The target is a DUF4440 domain-containing protein from Spirosomataceae.

Target sequence: MFSFNSKAQNADDLKQIIIKKYKRVRTTLKNGDPNYVLEMLANDAILFLPNGTEVVGKAALKPFYEKVALTGIDIESTPTAVELLSETTAFEVGIFTSTTKTSKKNSAKYINIWKKIDGDWKLYKAIDQAKL

Starting binder, a nanobody: QVQLVESGGGLVQPGGSLRLSCAASGITYNILFMGWYRQAPGKQRELVARSDDDGDTNYADSVKGRFTISRDNDKSTVYLQMNSLKPEDTAVYYCNIEFLSGGMGALFDSWGQGTQVTVSS

Predicted complex (target, then binder):
């Protein structure tokens, strides 16, 4: 006898995993520690930047996460939808909010692609959309 | 794409004033810091003035009291008012923005092409 979760239930489960990851990223970056966010990246992750460039690979991305950790800025990502594309690939959209020391907030929409690698979900590709 | 357009450089006598401006176009993301750096021949690029989104400022010691940074967030433009200019202020001045990208908030920057400021009698 075997059972399968529905694709919608599996997407909801993944959304909760991603929310938990984002809570830990928020806490660690705010405390000046970039190590967890770097662990969450796939080794071959790509960020597509609003200045038209691409940053390829965890090693190339590392200084940029170290830089944001030094600011102590409060960064929160809130998934609005998660869709499984396969058992090991997922599409996520959400809202990224930064909060300054004087409580000024800025937000943008994002698109993330996740890959399941060695039993763990890693950020594979990320694209910012627009400032809200 | 984010593009930075600088203006206001030139030749000025010691004690003179210049106002630099830099407009960031193509902004689709959160700009956290805007600032000015400078590089004299044979020297490393150094911070001159930097302003965060809250309006807090940071100045190099060599320019405090003489230079004033300001920003117009509605126009995505940063200004540098340079008063009491000295020959040692001679450099290429670069506009810089620092912006947060998705992928959990990495901090990146973009640079302008630079504008020459020359202080000479």

Both the complexes and the binding outcomes described here were computed from models, not measured in an experiment.

## Trial 1: F33L/D53Y/F99W

Consider F33L/D53Y/F99W, which was predicted to worsen binding against the baseline, here the starting design. In CDR2, the binder's D53 had formed a salt bridge with target K104 and a hydrogen bond to N106; Y53 only packed against T100. In CDR1, F33 had grazed T71, and L33 made no lasting contact. In CDR3, W99 moved from P50 and N51 to L49 and P50. The bulk of Y53 may have suited this spot poorly, but the three swaps cannot be separated. The baseline stayed.

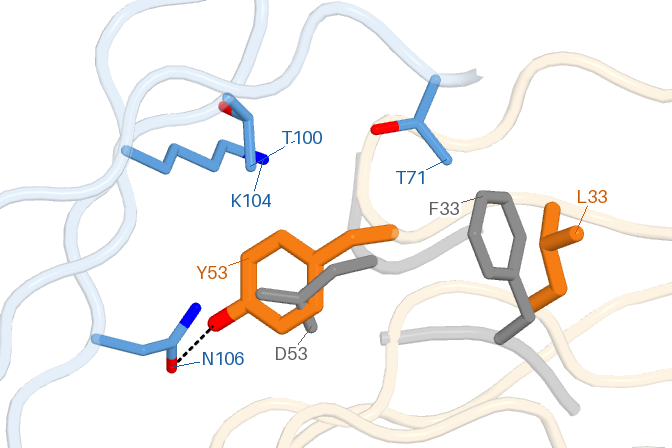
D53Y and F33L near target residues T71, T100, K104 and N106, with the old side chains in gray, the new ones in orange and the target in blue. Dashes in these pictures mark polar contacts in a single prediction; some don't hold up in repeat predictions, and the text doesn't count them.

## Trial 2: N30L/L107Y

For N30L/L107Y, predicted binding to the target was lower than the baseline's. L30, in CDR1, still packed on target N106. Y107, in CDR3, kept the backbone pairing with F64 and the packing on K67 and V68, and added T71. The contacts at the swapped positions therefore do not explain the result. Elsewhere, the binder's D53 lost its salt bridge with K104 and D54 lost part of its hold on T100 and T102, though whether that was the cause is unclear. The baseline was unchanged.

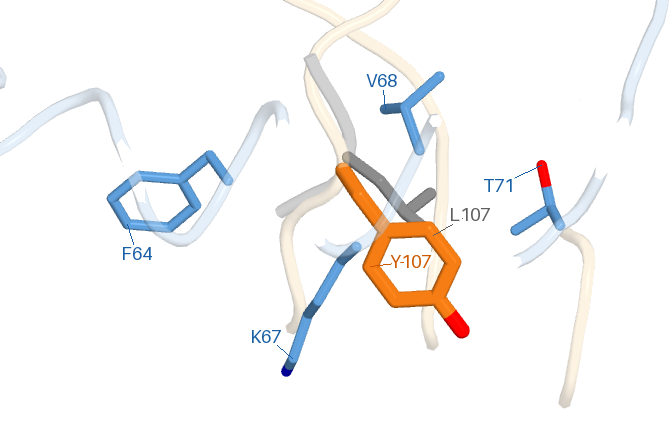
L107Y beside target residues F64, K67, V68 and T71.

## Trial 3: A106G/F108L

A106G/F108L, applied to this binder, was predicted to yield a looser binder of the target. Both positions are in CDR3. A106 had packed on target F64 and Y65, and G106 touched nothing lastingly. F108 had packed on L47, L49, V55 and F64, whereas L108 met L49, P50 and N51. The whole binder also shifted, and D53 lost its backbone hydrogen bond to K104. Glycine has no side chain to pack with, which probably contributed. The baseline stayed.

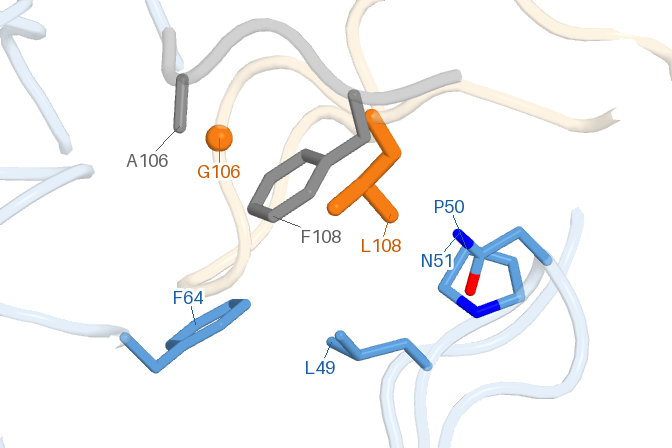
F108L and A106G near target residues L49, P50, N51 and F64, with the old binder laid onto the new pose.

## Trial 4: D53A/S110D

The D53A/S110D variant showed better predicted binding than the baseline. A53 gave up the salt bridge with target K104 and the hydrogen bond to N106, but its backbone still bonded to K104. At the end of CDR3, S110 had only grazed N51, while D110 formed a hydrogen bond to it. The polar match between D110 and N51 may have helped, though the two swaps were not tested apart. Both were carried forward into a new baseline.

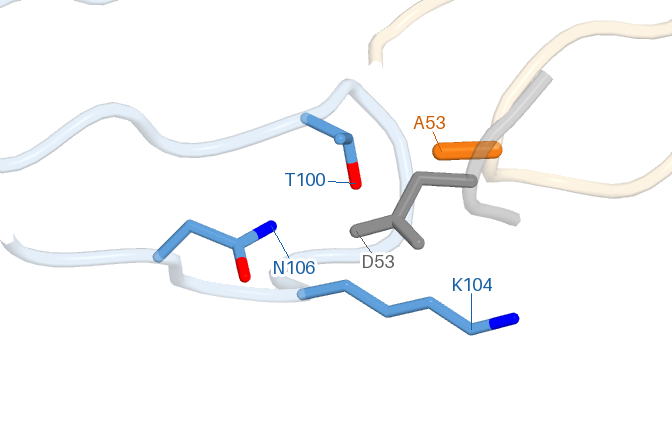
D53A near target residues T100, K104 and N106.

## Trial 5: G105L/L107M

Consider G105L/L107M, which was predicted to worsen binding by a wide margin. G105, in CDR3, had made only glancing contact with the target; L105 packed on Y22, V25, I75 and F96. M107 kept the backbone pairing with F64 and the packing on K67 and V68, and added T71. Meanwhile the binder's M104 lost its packing on Y22 and V37. A likely reason is that the larger L105 crowded M104. The baseline stayed.

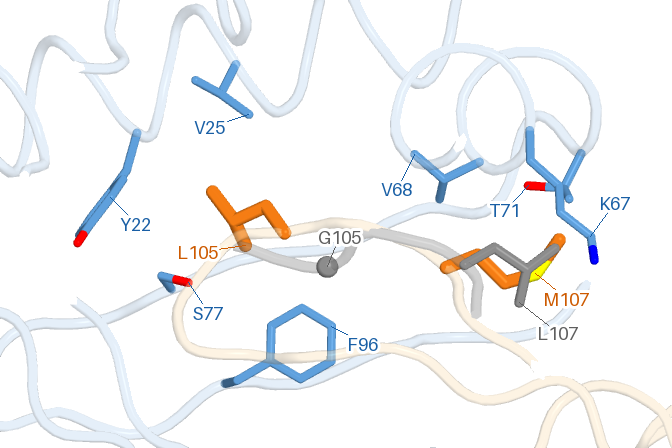
G105L and L107M among target residues Y22, V25, K67, V68, T71, S77 and F96.

## Trial 6: Y29G/N30M

For Y29G/N30M, predicted binding to the target was higher than the baseline's. Both positions are in CDR1. Y29 had packed on target P50, and G29 only brushed N106 and D128. N30 had bonded to S98 and packed on N106; M30 packed on S98, T100, K105 and N106. The neighboring T28 also gained a hydrogen bond to D128. The longer side chain of M30 probably helped by reaching more of the target, though Y29G may have contributed. Both swaps entered the baseline.

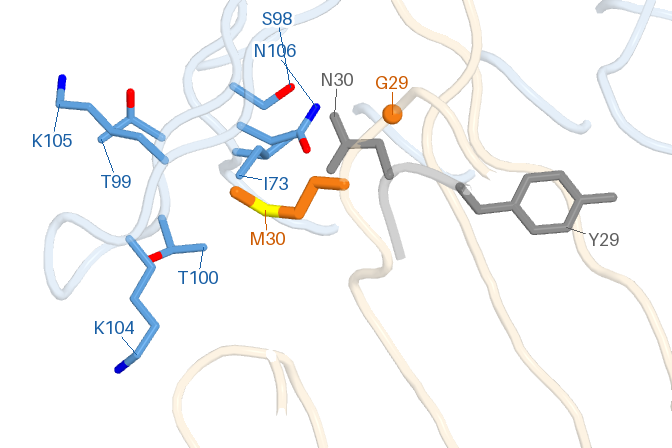
N30M and Y29G near target residues I73, S98, T99, T100, K104, K105 and N106.

## Trial 7: D54R/G102S

D54R/G102S, applied to this binder, was predicted to yield a much looser binder of the target. D54, in CDR2, had formed hydrogen bonds to target T100 and T102, and R54 came only marginally near K101. S102, in CDR3, kept the backbone hydrogen bond to D128, packed on F96 and bonded to the backbone of K109. T28 lost its contacts with D128. Placing a positive R54 near the positive K101 was probably unfavorable. The baseline stayed.

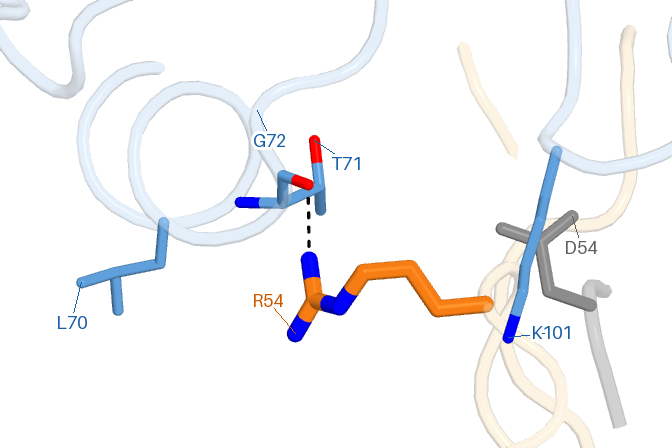
D54R near target residues L70, T71, G72 and K101, with the old binder laid onto the new pose.

## Trial 8: G102N/A106L

The G102N/A106L variant showed much poorer predicted binding than the baseline. N102 lost the backbone hydrogen bond to target D128, bonding instead to N106 and packing on A108. L106 kept F64 and Y65 and added L47 and L61. At the binder's framework edge, however, V2 let go of P50 and N51. The added bulk in CDR3 may have pushed that edge away. The baseline was unchanged.

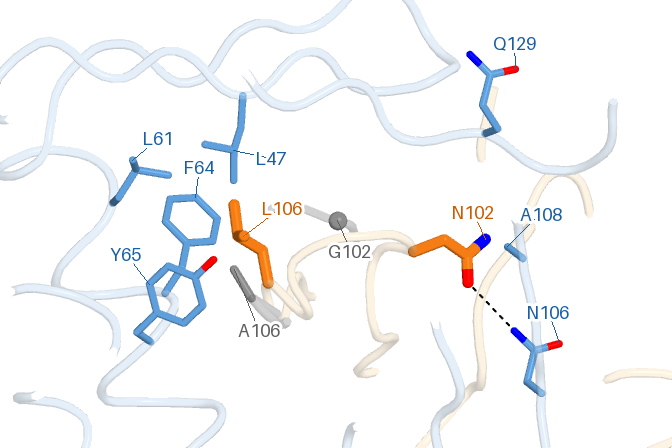
A106L and G102N among target residues L47, L61, F64, Y65, N106, A108 and Q129.

## Trial 9: T28I/D54A

Consider T28I/D54A, which was predicted to worsen binding severely. T28, in CDR1, had bonded to target D128 and packed on D128 and A130; I28 only skimmed A130 and K131. D54 had bonded to T100 and T102, while A54 made slight contact with T102. Neither new side chain can form a hydrogen bond, which is the likely reason, although the two losses came together. The baseline stayed.

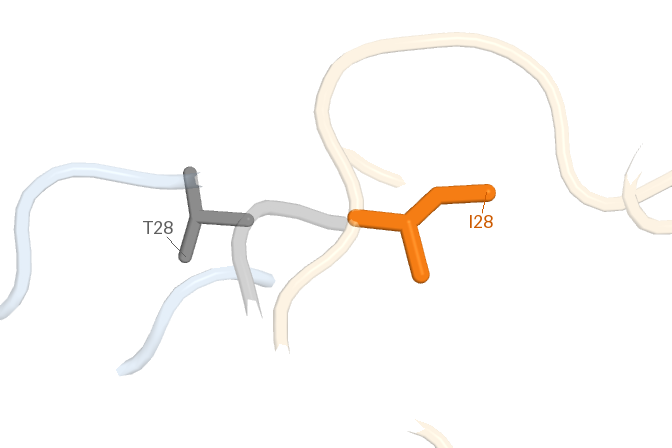
T28I, with the old binder laid onto the new pose and no target residue close enough to be drawn.

## Trial 10: L100Y/S101R

For L100Y/S101R, predicted binding to the target was far lower than the baseline's. Both positions are in CDR3. L100 had packed on target V68, I75 and F96, and S101 had bonded to D128. The model gave no trustworthy placement for the variant, so new contacts cannot be compared and the cause stays open. The baseline stayed.

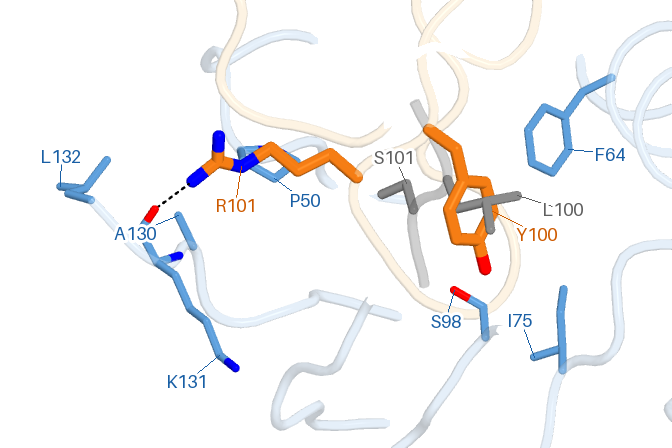
L100Y and S101R near target residues P50, F64, I75, S98, A130, K131 and L132.

## Trial 11: L32F/L107I

L32F/L107I, applied to this binder, was predicted to yield a looser binder of the target. F32, in CDR1, kept the packing on target T71 and I73 and added T100. I107 kept everything L107 had: the backbone pairing with F64 and the packing on K67 and V68. The binder's L100 traded V68 for I73, and D56 gained a salt bridge with K101. These contacts do not account for the loss. The baseline was unchanged.

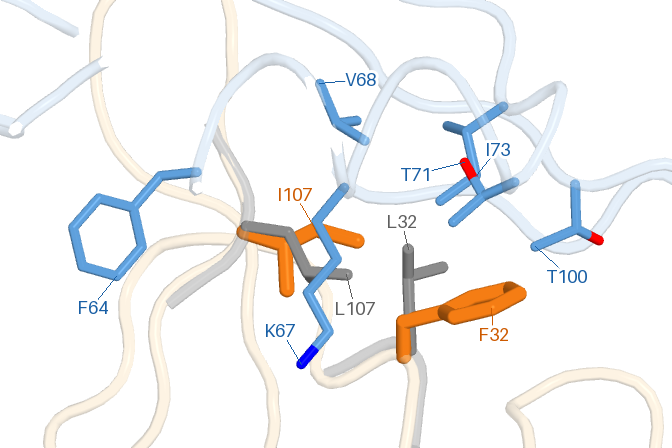
L107I and L32F near target residues F64, K67, V68, T71, I73 and T100.

## Trial 12: D54Q/G103M/G105L

The D54Q/G103M/G105L variant showed much poorer predicted binding than the baseline. D54 had bonded to target T100 and T102, the backbone of G103 had bonded to Y65, and G105 had sat close to the target without firm contact. The modeled interface was again too uncertain to read, so the contacts offer no explanation and no single swap can be blamed. The baseline stayed.

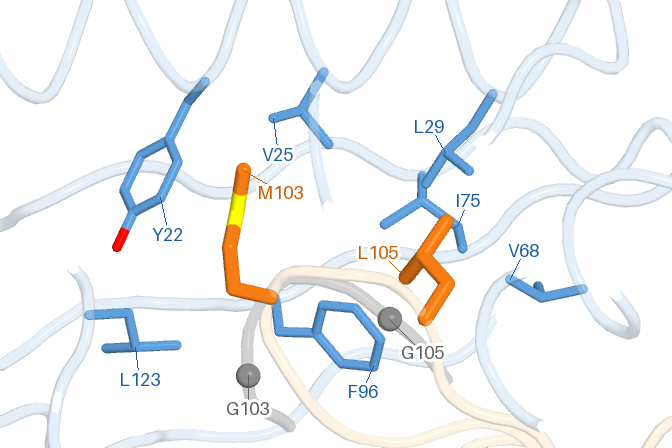
G103M and G105L near target residues Y22, V25, L29, V68, I75, F96 and L123, with the variant laid onto the earlier design's pose.

## Trial 13: G103S/F108V/D110S

Consider G103S/F108V/D110S, which was predicted to leave binding about the same. S103 formed hydrogen bonds to target Y22 and N112, packed on Y22 and Y110, and bonded through its backbone to S77. V108 kept L49 and F64 but lost L47 and V55. S110 gave up the hydrogen bond that D110 had made to N51. The polar gains at 103 may have offset the losses at 108 and 110. The baseline was not replaced.

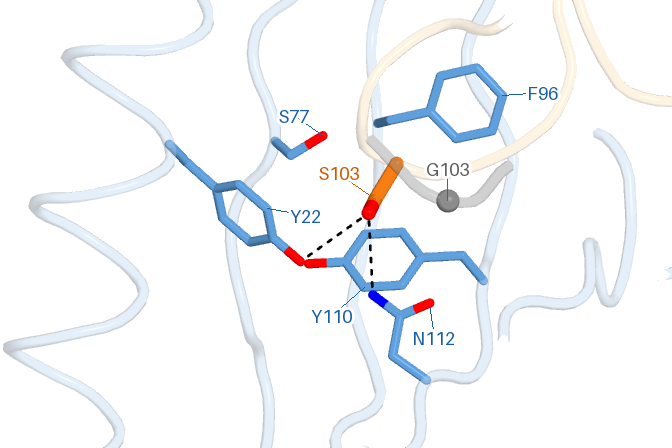
G103S near target residues Y22, S77, F96, Y110 and N112, with the old binder laid onto the new pose.

## Trial 14: G102F/D109T

For G102F/D109T, predicted binding to the target was far lower than the baseline's. F102 kept the backbone hydrogen bond to target D128 and packed on F96 and A108. D109 had barely met N51, and T109 bonded to K67. Against these gains, the binder's V2 lost P50 and T28 lost its packing on D128. The large F102 may have disturbed the surrounding fit. The baseline stayed.

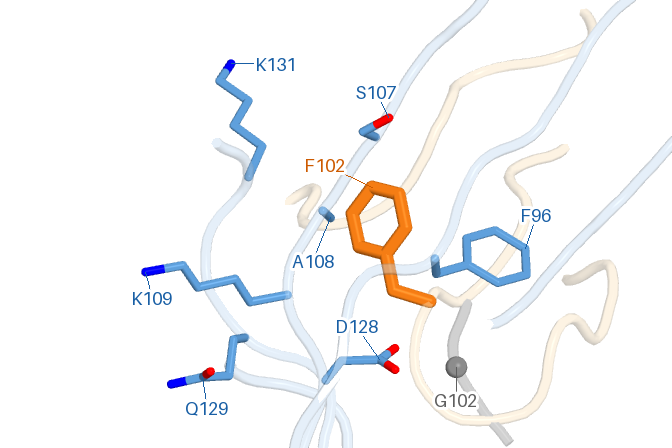
G102F near target residues F96, S107, A108, K109, D128, Q129 and K131.

## Trial 15: G29L/F108L

G29L/F108L, applied to this binder, was predicted to yield a much looser binder of the target. L29 packed on target A108, where G29 had only brushed N106 and D128. L108 kept L49 and F64 but lost L47 and V55, the same change seen with V108 in trial 13. T28 lost its contacts with D128, perhaps because L29 crowded it. The baseline stayed.

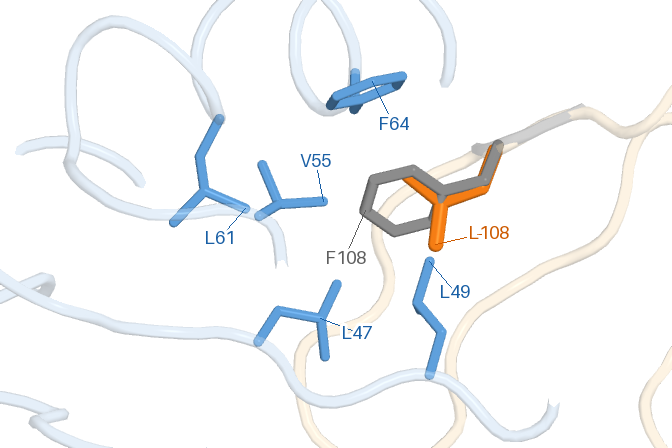
F108L near target residues L47, L49, V55, L61 and F64.

## Trial 16: G29Y/G102W

The G29Y/G102W variant showed much poorer predicted binding than the baseline. Y29 found no lasting contact with the target. W102 packed on F96, A108, D128 and A130 and kept the backbone hydrogen bond to D128. Yet the binder's V2 lost P50, and T28 lost its hydrogen bond to D128. Two bulky aromatic side chains probably upset neighboring contacts. The baseline was unchanged.

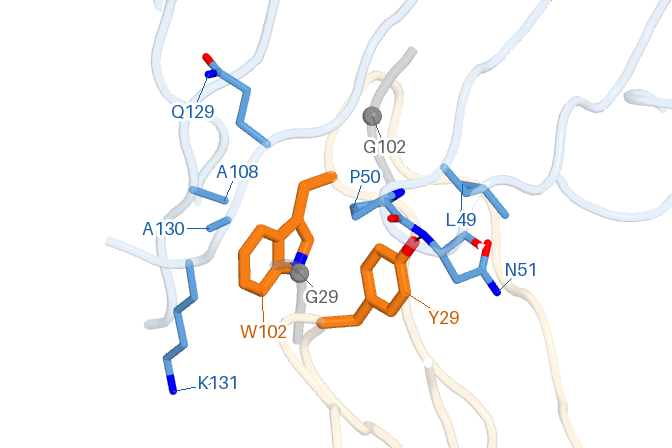
G102W and G29Y near target residues L49, P50, N51, A108, Q129, A130 and K131.

## Trial 17: F99Y/G103S/F108V

Consider F99Y/G103S/F108V, which was predicted to improve binding over the baseline. Y99 still packed on target P50. S103 made the same contacts as in trial 13, with Y22, S77, Y110 and N112, and V108 again held L49 and F64. The binder's M104 added Y65 and W114. The polar side chain of S103 probably helped; unlike trial 13, this variant also kept D110 and carried F99Y, and the trials do not separate those two differences. All three swaps entered the baseline.

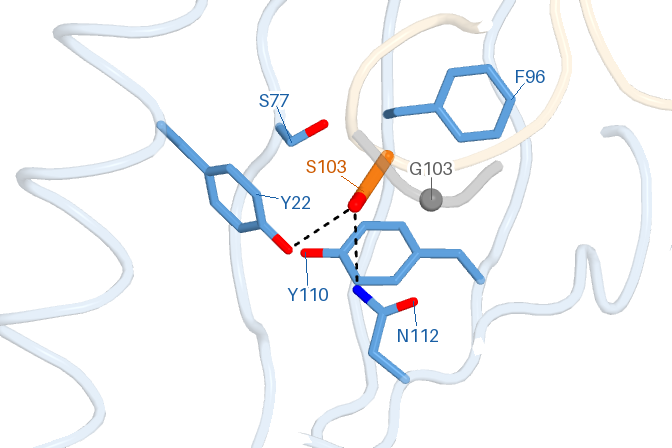
G103S near target residues Y22, S77, F96, Y110 and N112, with the old binder laid onto the new pose.

## Trial 18: A53Q/D54R/G105F

For A53Q/D54R/G105F, predicted binding to the target was far lower than the baseline's. Q53 packed on target T100, which A53 had barely met. R54 packed on T102 but lost the hydrogen bonds D54 had made to T100 and T102. F105 packed on Y22, V25, L29, V37, M40, I75 and S77, several of which M104 already used, so crowding is a plausible reason. T28 also lost D128. The baseline stayed.

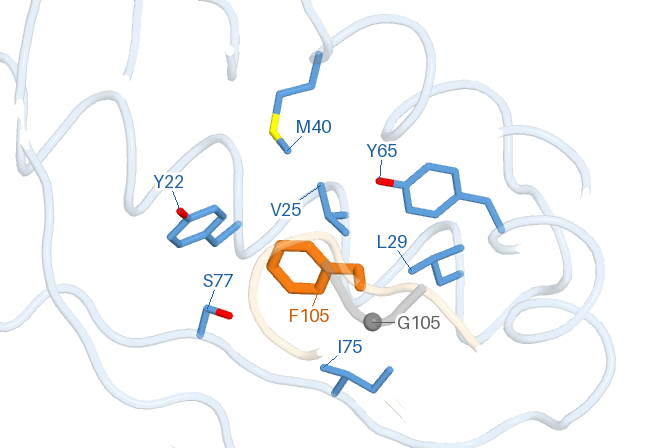
G105F among target residues Y22, V25, L29, M40, Y65, I75 and S77.

## The final design

The trial 17 variant finished as the best design, with binding predicted to be far better than the starting binder's: QVQLVESGGGLVQPGGSLRLSCAASGITGMILFMGWYRQAPGKQRELVARSDADGDTNYADSVKGRFTISRDNDKSTVYLQMNSLKPEDTAVYYCNIEYLSGSMGALVDDWGQGTQVTVSS

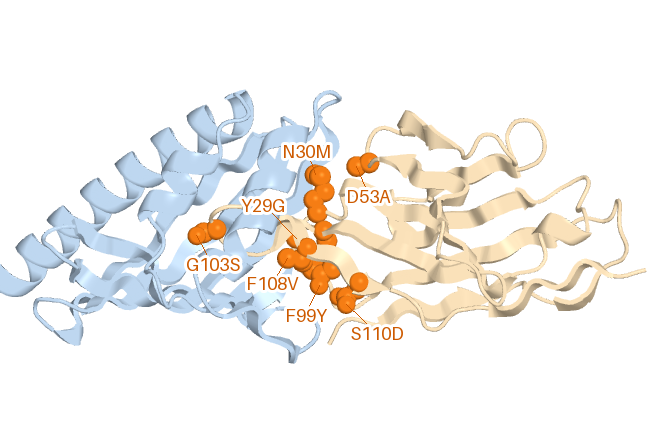
The whole final complex, with the target in pale blue, the binder in pale orange and the side chains that differ from the start as orange spheres.

## What this target wants from a binder

The predictions favor a CDR3 that fills a greasy pocket without crowding it. The binder's M104 does this against target Y22, V25, V37, M40, Y65, W114 and L123; it was never swapped. Beside it, G105 is best left small, since every variant with L or F there fared far worse, always alongside other swaps. G102 is similar: S, N, F and W all appeared in much poorer variants. S103 suits the polar groups nearby, and L107 pairs with the F64 backbone. At 108, V served in the best design, while both variants with L lost.

In CDR2, the predictions favor an acid at 54, facing T100 and T102; R, A and Q all appeared only in much weaker variants. A small A53 is preferred over Y or Q, again with partners clouding the case. Acids also suit the target's lysines, as E98 does K67 and D56 does K101.

In CDR1, a long, nonpolar M30 beside G29 is favored, with T28 free to bond to D128. D110 offers a hydrogen bond to N51, though its separate value is unsettled. Above all, the predictions warn against bulk at the tight glycines: new contacts there repeatedly came with losses elsewhere.